Scientist: The target is a bacterial protein containing a nucleotide modification associated domain: MAARVFSYIVRYDFGFAPNPFEGFCTIATCKPQIRGAAAVGDWIVGTGSSQKGLAGHLVYAMQVEEVLTFDKYWEDPRFARKIPTDGGAVKRAYGDNIYRHADDGTWLQADSRHSLAGGLPNPGHIEVDTSVDAVLVSRNFSYFGGNGPVVPASLRNDFGVDLVHERQGHRCRFPKPLVESAVKWFDELDKGLLGRPADW

The starting minibinder is: QRYSARTIARVLRRLDRQGRLLRNQRAAYRYALRKYRRAAAAGQLRARRAALDAEFNQLLDDNFDEDEMEVIDELAR

This is the structural model for those sequences.
């Protein structure tokens, strides 16, 4: 099956969604539509908000390597440091590993960016986030935050569709030649955590 | 451009009644609508307008692809 590209504007960049820390770029909260639709091999591409002066700049690109349930993500030692903690580094406060089932099958939410005041569970965020039980995981990513390169003009103009989706929602229908050229560009980028979240 | 919470709620109510919302879309709509209704019952719609507009527009960003957004845009006219 041919890889797809999912492109959207990152309006809030705290390192929560996406969370690029601890050697993996993950999407475990927000974006339930993308989390439910993306498969292993697909690319997720976030570009900057015009409101932050980052229009046309790449925030991050990741190739999905694993799709986990929340329970599997919670229990996997690789992601233990993505469970949020308070009083440490900012990146730890924005950990995205926050959902698992209790023994009775109800969802538990860790104290996190999605909690209510006082760290209380937020039923609304729980319902929305867990409406799709999928966490996207990648080691093959480039995260720039507020310091990303401008998306090449060829990827915006040469294929009849703009890679940068400057509208609400996301775009996931792209011509195959565009996808191939975009992936070639992503493969040329340095990998890993290359900048800091724009909203820090 | 962004729509008001009232416009988005009107459109999503129509889609919900027609059975045209996916599980995540319906969950997000119900969450945002509960906040809207709570504000209305408390007489706080005017005071909370910007926050409610932001919530409803974030709902669209997170839960709709390009084809679904065209339907939203069409019904919002």
């Amino acid at each position: 099956m041919a890889a797809r590209v999912f492109s959207y504007i990152v309006r809030y960049d705290f390192g929560f969604a996406p969370n690029p820390f601890e050697g993996f770029c993950t999407i475990a909260t927000c974006k339930p539509q993308i989390r439910g639709a993306a498969a292993v091999g697909d690319w997720i591409v976030g570009t900057g908000s015009s409101q932050k002066g980052l229009a046309g700049h790449l925030v991050y690109a990741m190739q999905v390597e694993e799709v986990l349930t929340f329970d599997k993500y919670w229990e996997d030692p690789r992601f233990a440091r993505k469970i949020p903690t308070d009083g440490g580094a900012v990146k730890r406060a924005y950990g995205d590993n926050i959902y698992r089932h209790a023994d009775d099958g109800t969802w538990l939410q860790a104290d996190s960016r999605h909690s209510l005041a006082g760290g209380l569970p937020n039923p609304g965020h729980i319902e929305v986030d867990t409406s799709v039980d999928a966490v996207l995981v990648s080691r093959n990513f480039s995260y720039f935050g507020g310091n990303g390169p401008v998306v090449p003009a060829s990827l915006r103009n040469d294929f009849g569709v703009d890679l940068v989706h400057e509208r609400q929602g996301h775009r996931c229908r792209f011509p195959k030649p565009l996808v191939e050229s975009a992936v070639k560009w992503f493969d040329e980028l340095d990998k890993g955590l290359l900048g800091r979240p724009a909203d820090w | 451009q962004r729509y008001s919470a009232r416009t988005i709620a009107r459109v999503l109510r129509r889609l919900d009644r027609q059975g045209r919302l996916l599980r995540n879309q319906r969950a997000a709509y119900r969450y945002a609508l509960r906040k809207y209704r709570r504000a209305a019952a408390a007489g706080q719609l005017r005071a909370r307008r910007a926050a409610l507009d932001a919530e409803f527009n974030q709902l669209l960003d997170d839960n709709f692809d390009e084809d679904e957004m065209e339907v939203i845009d069409e019904l919002a006219r």

What is the site like?

Colleague: On the target, P32 and Q33 lie beside a helical stretch bearing G124, E127 and V128, while loops present R11, K31 and the run from Q168 to R173. The binder meets them mainly with helices 2, 3 and 4. All structures and binding effects here are predicted rather than measured.

Scientist: The starting design is our parent. Binder Q1, at the chain's tip, has no steady target contact. Would you expect Q1M to help engagement?

Colleague: No, it should hinder it greatly. The variant has no reliable predicted placement on the target, which the contacts don't explain.

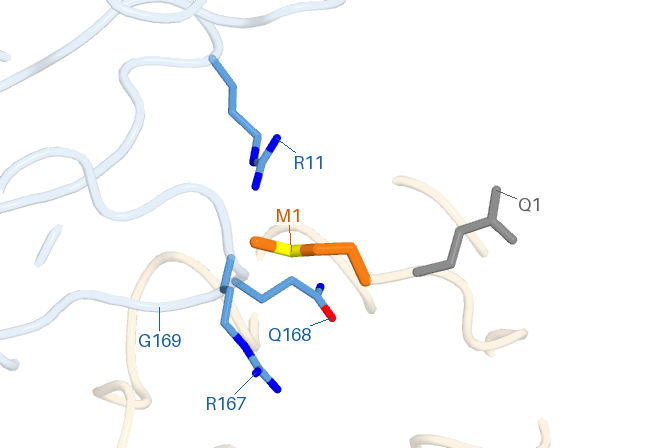
Q1M overlaid on the parent's pose near target R11, R167, Q168 and G169, with the old side chain gray, the new one orange and target residues blue. Each close-up shows one of several predicted models, with close polar atoms joined by dashes; the discussion ignores those that don't recur across predictions.

Scientist: Binder E68, in helix 4, hydrogen bonds to target Q33. Would E68Y strengthen the grip?

Colleague: No, the predicted grip is far weaker. Tyrosine finds no lasting partner. Binder D62 also trades its salt bridge to target K31 for other contacts, and binder N24 and Y31 lose touch with target P32 and N122, respectively. Replacing glutamate with a bulky ring probably unsettles the neighborhood.

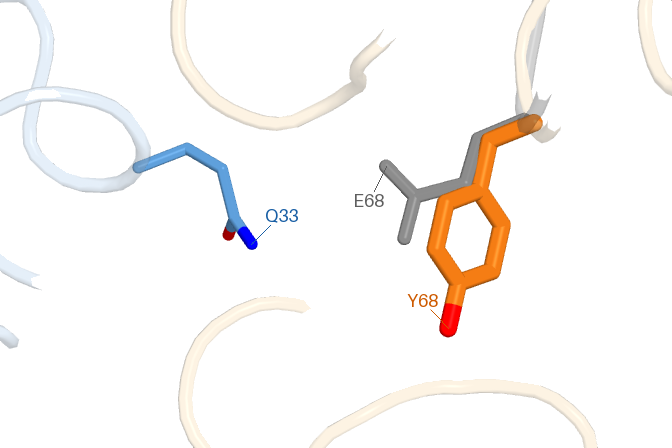
E68Y beside target Q33.

Scientist: Binder D62, in helix 3, rests against target K31 and forms a salt bridge with it. Is D62T stronger or weaker?

Colleague: Much weaker in the prediction, with no dependable bound arrangement. Threonine is polar but neutral, so the likely cost is leaving that lysine without its countercharge.

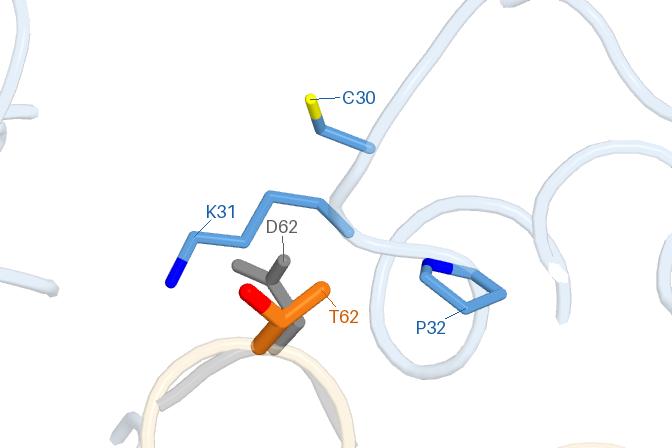
D62T overlaid on the parent's pose near target C30, K31 and P32.

Scientist: Binder F64, in the loop between helices 3 and 4, makes a backbone-to-backbone hydrogen bond with target H170. Does F64W increase binding, decrease it or leave it unchanged?

Colleague: Predicted binding decreases. The bond survives, the backbone adds another to H170, and binder R30 gains a salt bridge to target E127. Those gains don't account for the decline, though the larger ring may fit the loop poorly.

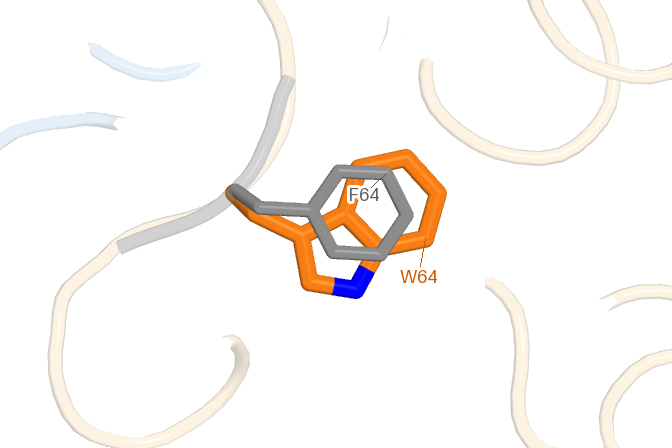
F64W, with no target residue close enough to draw.

Scientist: Back at binder D62, the partner of target K31, is D62L predicted to improve on the parent?

Colleague: No, it is a large step backward, and its placement is uncertain. Leucine could pack against the lysine's carbon chain but cannot pair with its charge. Together with threonine, this suggests the negative charge matters.

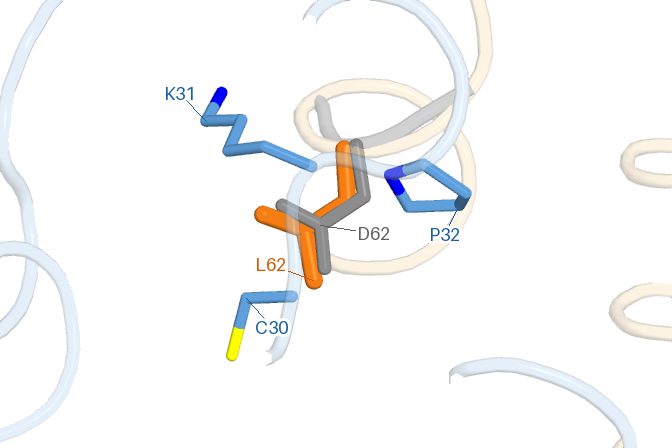
D62L overlaid on the parent's pose near target C30, K31 and P32.

Scientist: Binder F64 still meets target H170 through its backbone. Should F64Y count as a gain in binding?

Colleague: Yes, it gains predicted binding and becomes the parent. It keeps the original bond and adds a backbone hydrogen bond to H170, while binder Y31 loses its bond to target N122. Tryptophan makes that extra bond too, so the bond alone cannot explain the gain. Perhaps a phenylalanine-sized ring with a polar tip suits the loop.

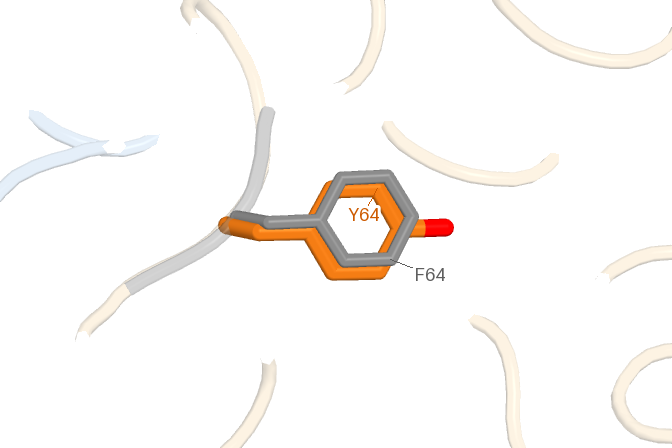
F64Y, with no target residue near enough to show.

Scientist: Binder D67, in helix 4, lies against target R173 in a salt bridge. Would you expect D67Y to help engagement?

Colleague: No, it should hinder it severely, and no convincing complex emerges. A ring can stack on arginine, but that apparently cannot replace the charge pairing here.

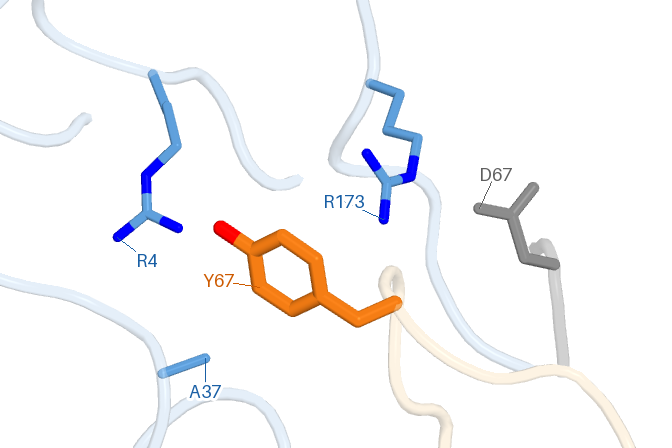
D67Y overlaid on the parent's pose near target R4, A37 and R173.

Scientist: Binder Q58, in helix 3, only grazes target Y12. Would Q58R tighten the grip?

Colleague: No, the modelled grip is much weaker, with no trustworthy placement. So light a contact explains little, but Y12 adjoins target R11, and an added positive charge may be repelled there.

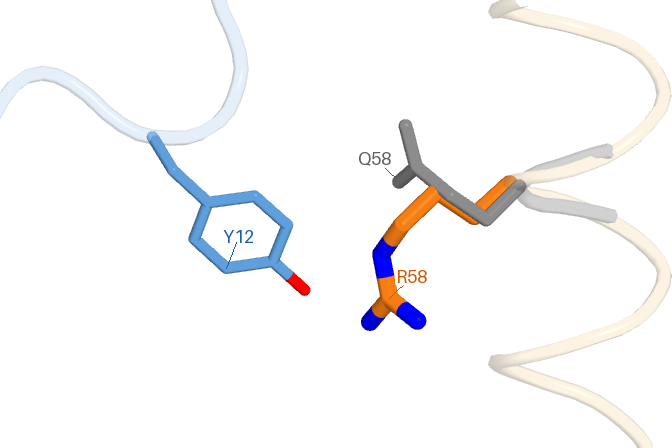
Q58R overlaid on the parent's pose beside target Y12.

Scientist: Binder A50, also in helix 3, has no regular contact with the target. Stronger or weaker for A50D?

Colleague: Neither; predicted binding is about equal, and the parent stays. Aspartate finds no steady partner either, so negative charge seems to add little without a positive group in reach.

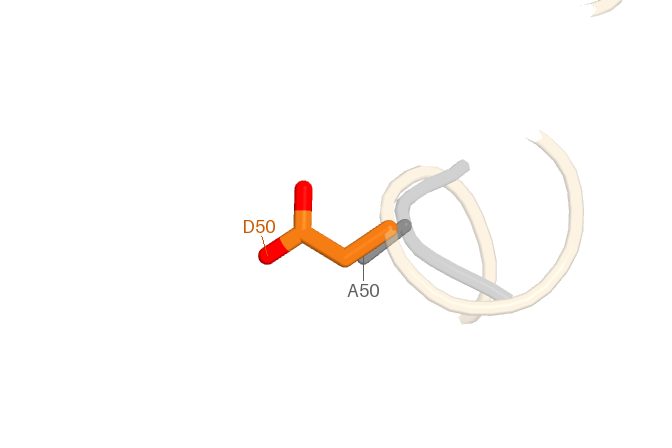
A50D, with no target residue close enough to draw.

Scientist: Binder Q25, in helix 2, brushes target Q33. How would you classify the effect of Q25Y on binding?

Colleague: As a large predicted decrease, leaving the bound position unclear. The ring might crowd the area around Q33, although the faint original contact doesn't establish that.

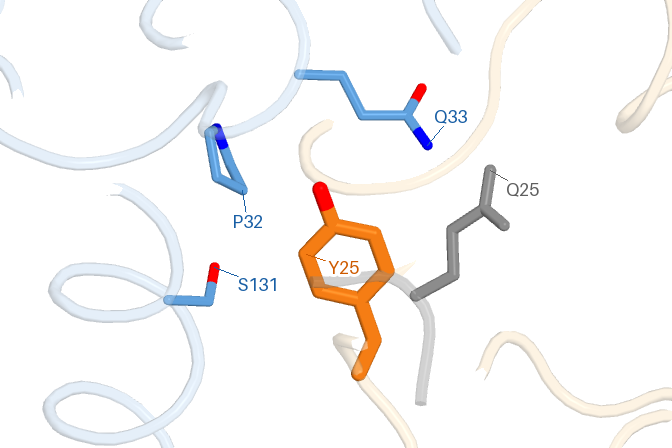
Q25Y near target P32, Q33 and S131.

Scientist: Binder Y31, in helix 2, sits against target G124 and V128. Is Y31K predicted to be an improvement?

Colleague: No, it falls far behind and has no reliable docking. Glycine and valine offer a shallow, nonpolar surface that a flat ring can cover. A flexible, charged lysine probably covers it poorly, even with target E127 nearby.

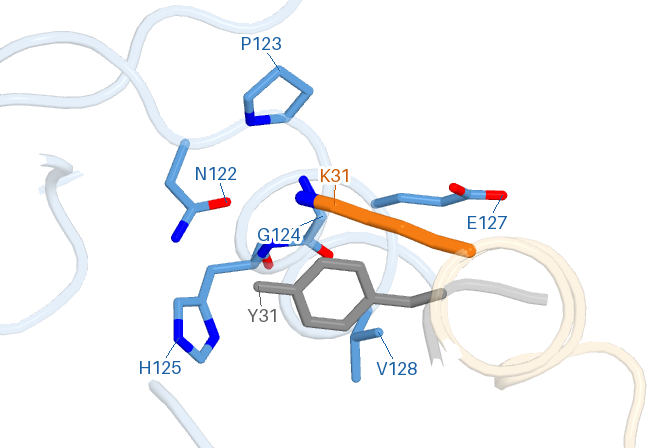
Y31K overlaid on the parent's pose near target N122, G124, E127 and V128.

Scientist: With binder Y31 still covering target G124 and V128, does Y31H gain binding?

Colleague: No, it loses predicted binding, though less than lysine does. Histidine keeps both contacts, and binder R2 no longer sits near the like-charged target R167. A ring seems to preserve the packing, but this smaller, more polar one probably does it less well.

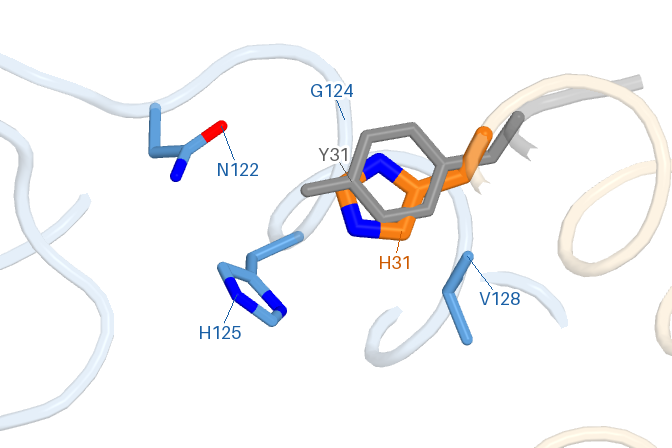
Y31H near target N122, G124, H125 and V128.

Scientist: Binder L60, in helix 3, leans on target Q168. Should L60N help the binder engage?

Colleague: No, engagement should suffer greatly, and the binder has no clear placement. Asparagine could in principle hydrogen bond to glutamine, but leucine's nonpolar packing and stronger helix preference likely matter more.

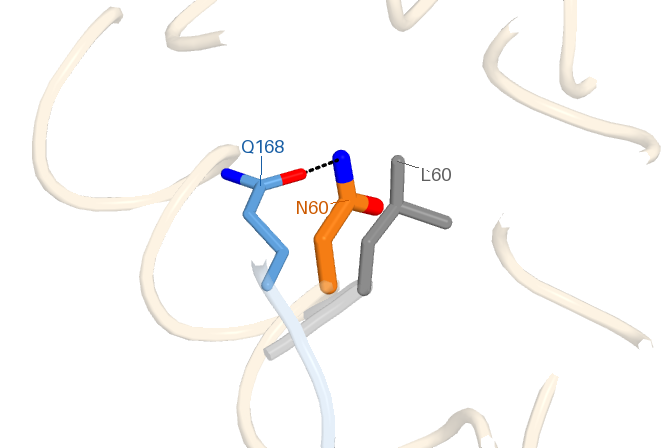
L60N beside target Q168.

Scientist: Binder L22, in the loop before helix 2, makes only glancing contact with target Q33. Would L22K strengthen the grip?

Colleague: Yes, it strengthens predicted binding, so the parent now carries F64Y+L22K. Lysine hardly touches Q33 either. Binder R2 loses its proximity to target R167, and binder E66 stops packing against target R173. Easing the R2 repulsion could help, but Y31H does that too, so the contacts leave the gain largely unexplained.

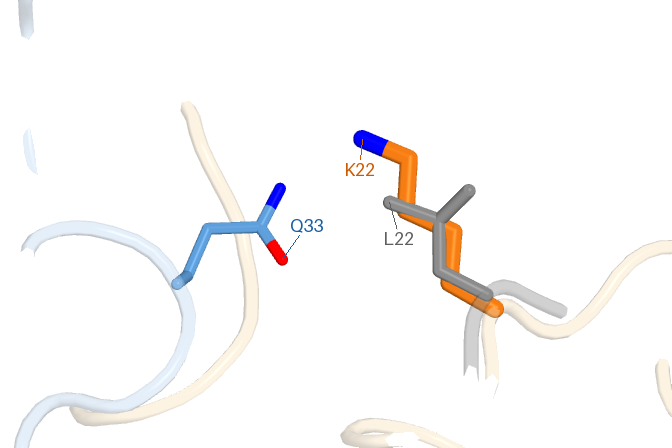
L22K beside target Q33.

Scientist: Binder E66 starts helix 4. It rests on target R171, forms salt bridges with R171 and R173, and hydrogen bonds to the backbone of H170, C172 and R173. Is E66D stronger or weaker?

Colleague: Weaker, as computed. Aspartate keeps the H170 and R171 contacts and touches target H165, but loses the R173 salt bridge and the bonds to the C172 and R173 backbone. Binder A27 also slips off target V128. The charge is the same, so the shorter reach is the likely cause.

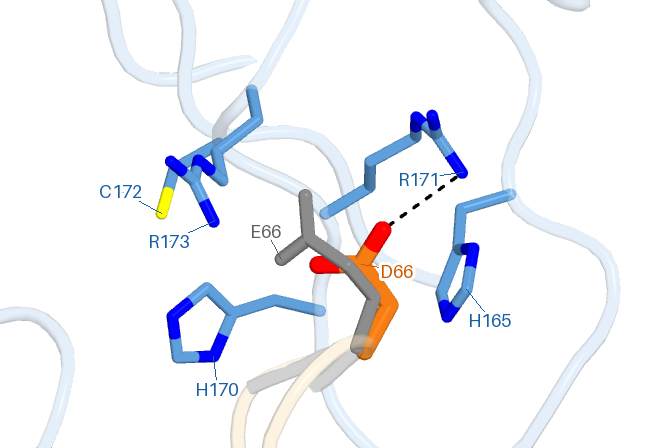
E66D among target H165, H170, R171, C172 and R173.

Scientist: Binder N24, in helix 2, nestles against target P32 and V132 and hydrogen bonds to Q33. Is binding increased, decreased or unchanged with N24G?

Colleague: Greatly decreased in the prediction, with no settled complex. Glycine removes the side chain that packs and hydrogen bonds there, and it may also loosen the helix.

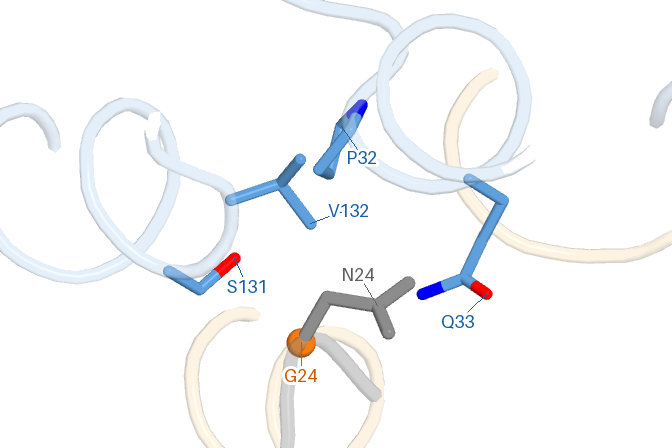
N24G near target P32, Q33, S131 and V132.

Scientist: Binder D67 holds a salt bridge to target R173. Is D67E predicted to improve on the parent?

Colleague: Yes, it improves and is carried forward. Glutamate keeps the bridge and also packs against R173. That arginine gains a salt bridge from binder D65 and packing from binder E66, while binder N63 and D73 lose their contacts with target P32 and R167, respectively. Unlike tyrosine, glutamate retains the charge, and its extra length probably lets the acidic cluster settle around R173.

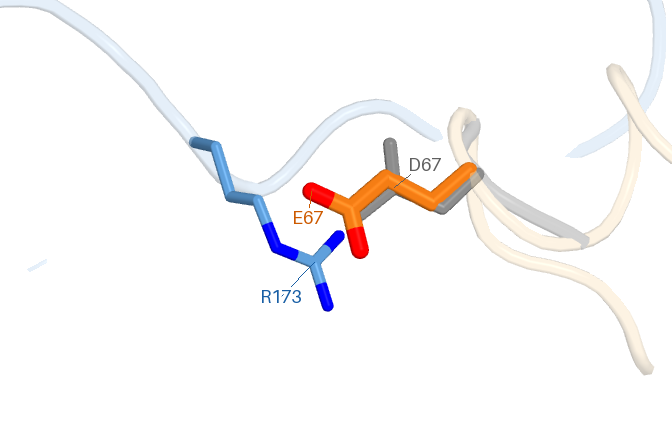
D67E beside target R173.

Scientist: Which design is best overall?

Colleague: The one carrying L22K+F64Y+D67E. It is predicted to bind far better than the start, with a confidently modelled interface: QRYSARTIARVLRRLDRQGRLKRNQRAAYRYALRKYRRAAAAGQLRARRAALDAEFNQLLDDNYDEEEMEVIDELAR

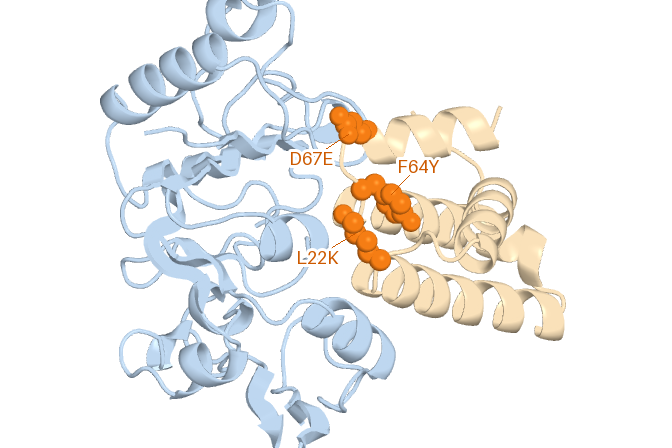
The final complex, with the target pale blue, the binder pale orange and side chains that differ from the start as orange spheres.

Scientist: So what does this target want from a binder?

Colleague: The predictions favor acidic side chains placed to reach its positive residues: aspartate at binder 62 for target K31, and glutamate over aspartate at binder 66 and 67 for the loop bearing target R173. Binder D61 also pairs with target R11, though no change tests it.

They also favor keeping binder Y31 over target G124 and V128, binder L60 against target Q168, and binder N24 and E68 as hydrogen bond partners for target Q33. Tyrosine at binder 64 and lysine at 22 are preferred, for less clear reasons.

They argue against neutralizing binder D62, shortening E66, or shrinking N24 or Y31. They also disfavor tyrosine at binder 25, 67 or 68, tryptophan at 64, asparagine at 60, arginine at 58 and methionine at 1, so even a position with little target contact is not necessarily free to change.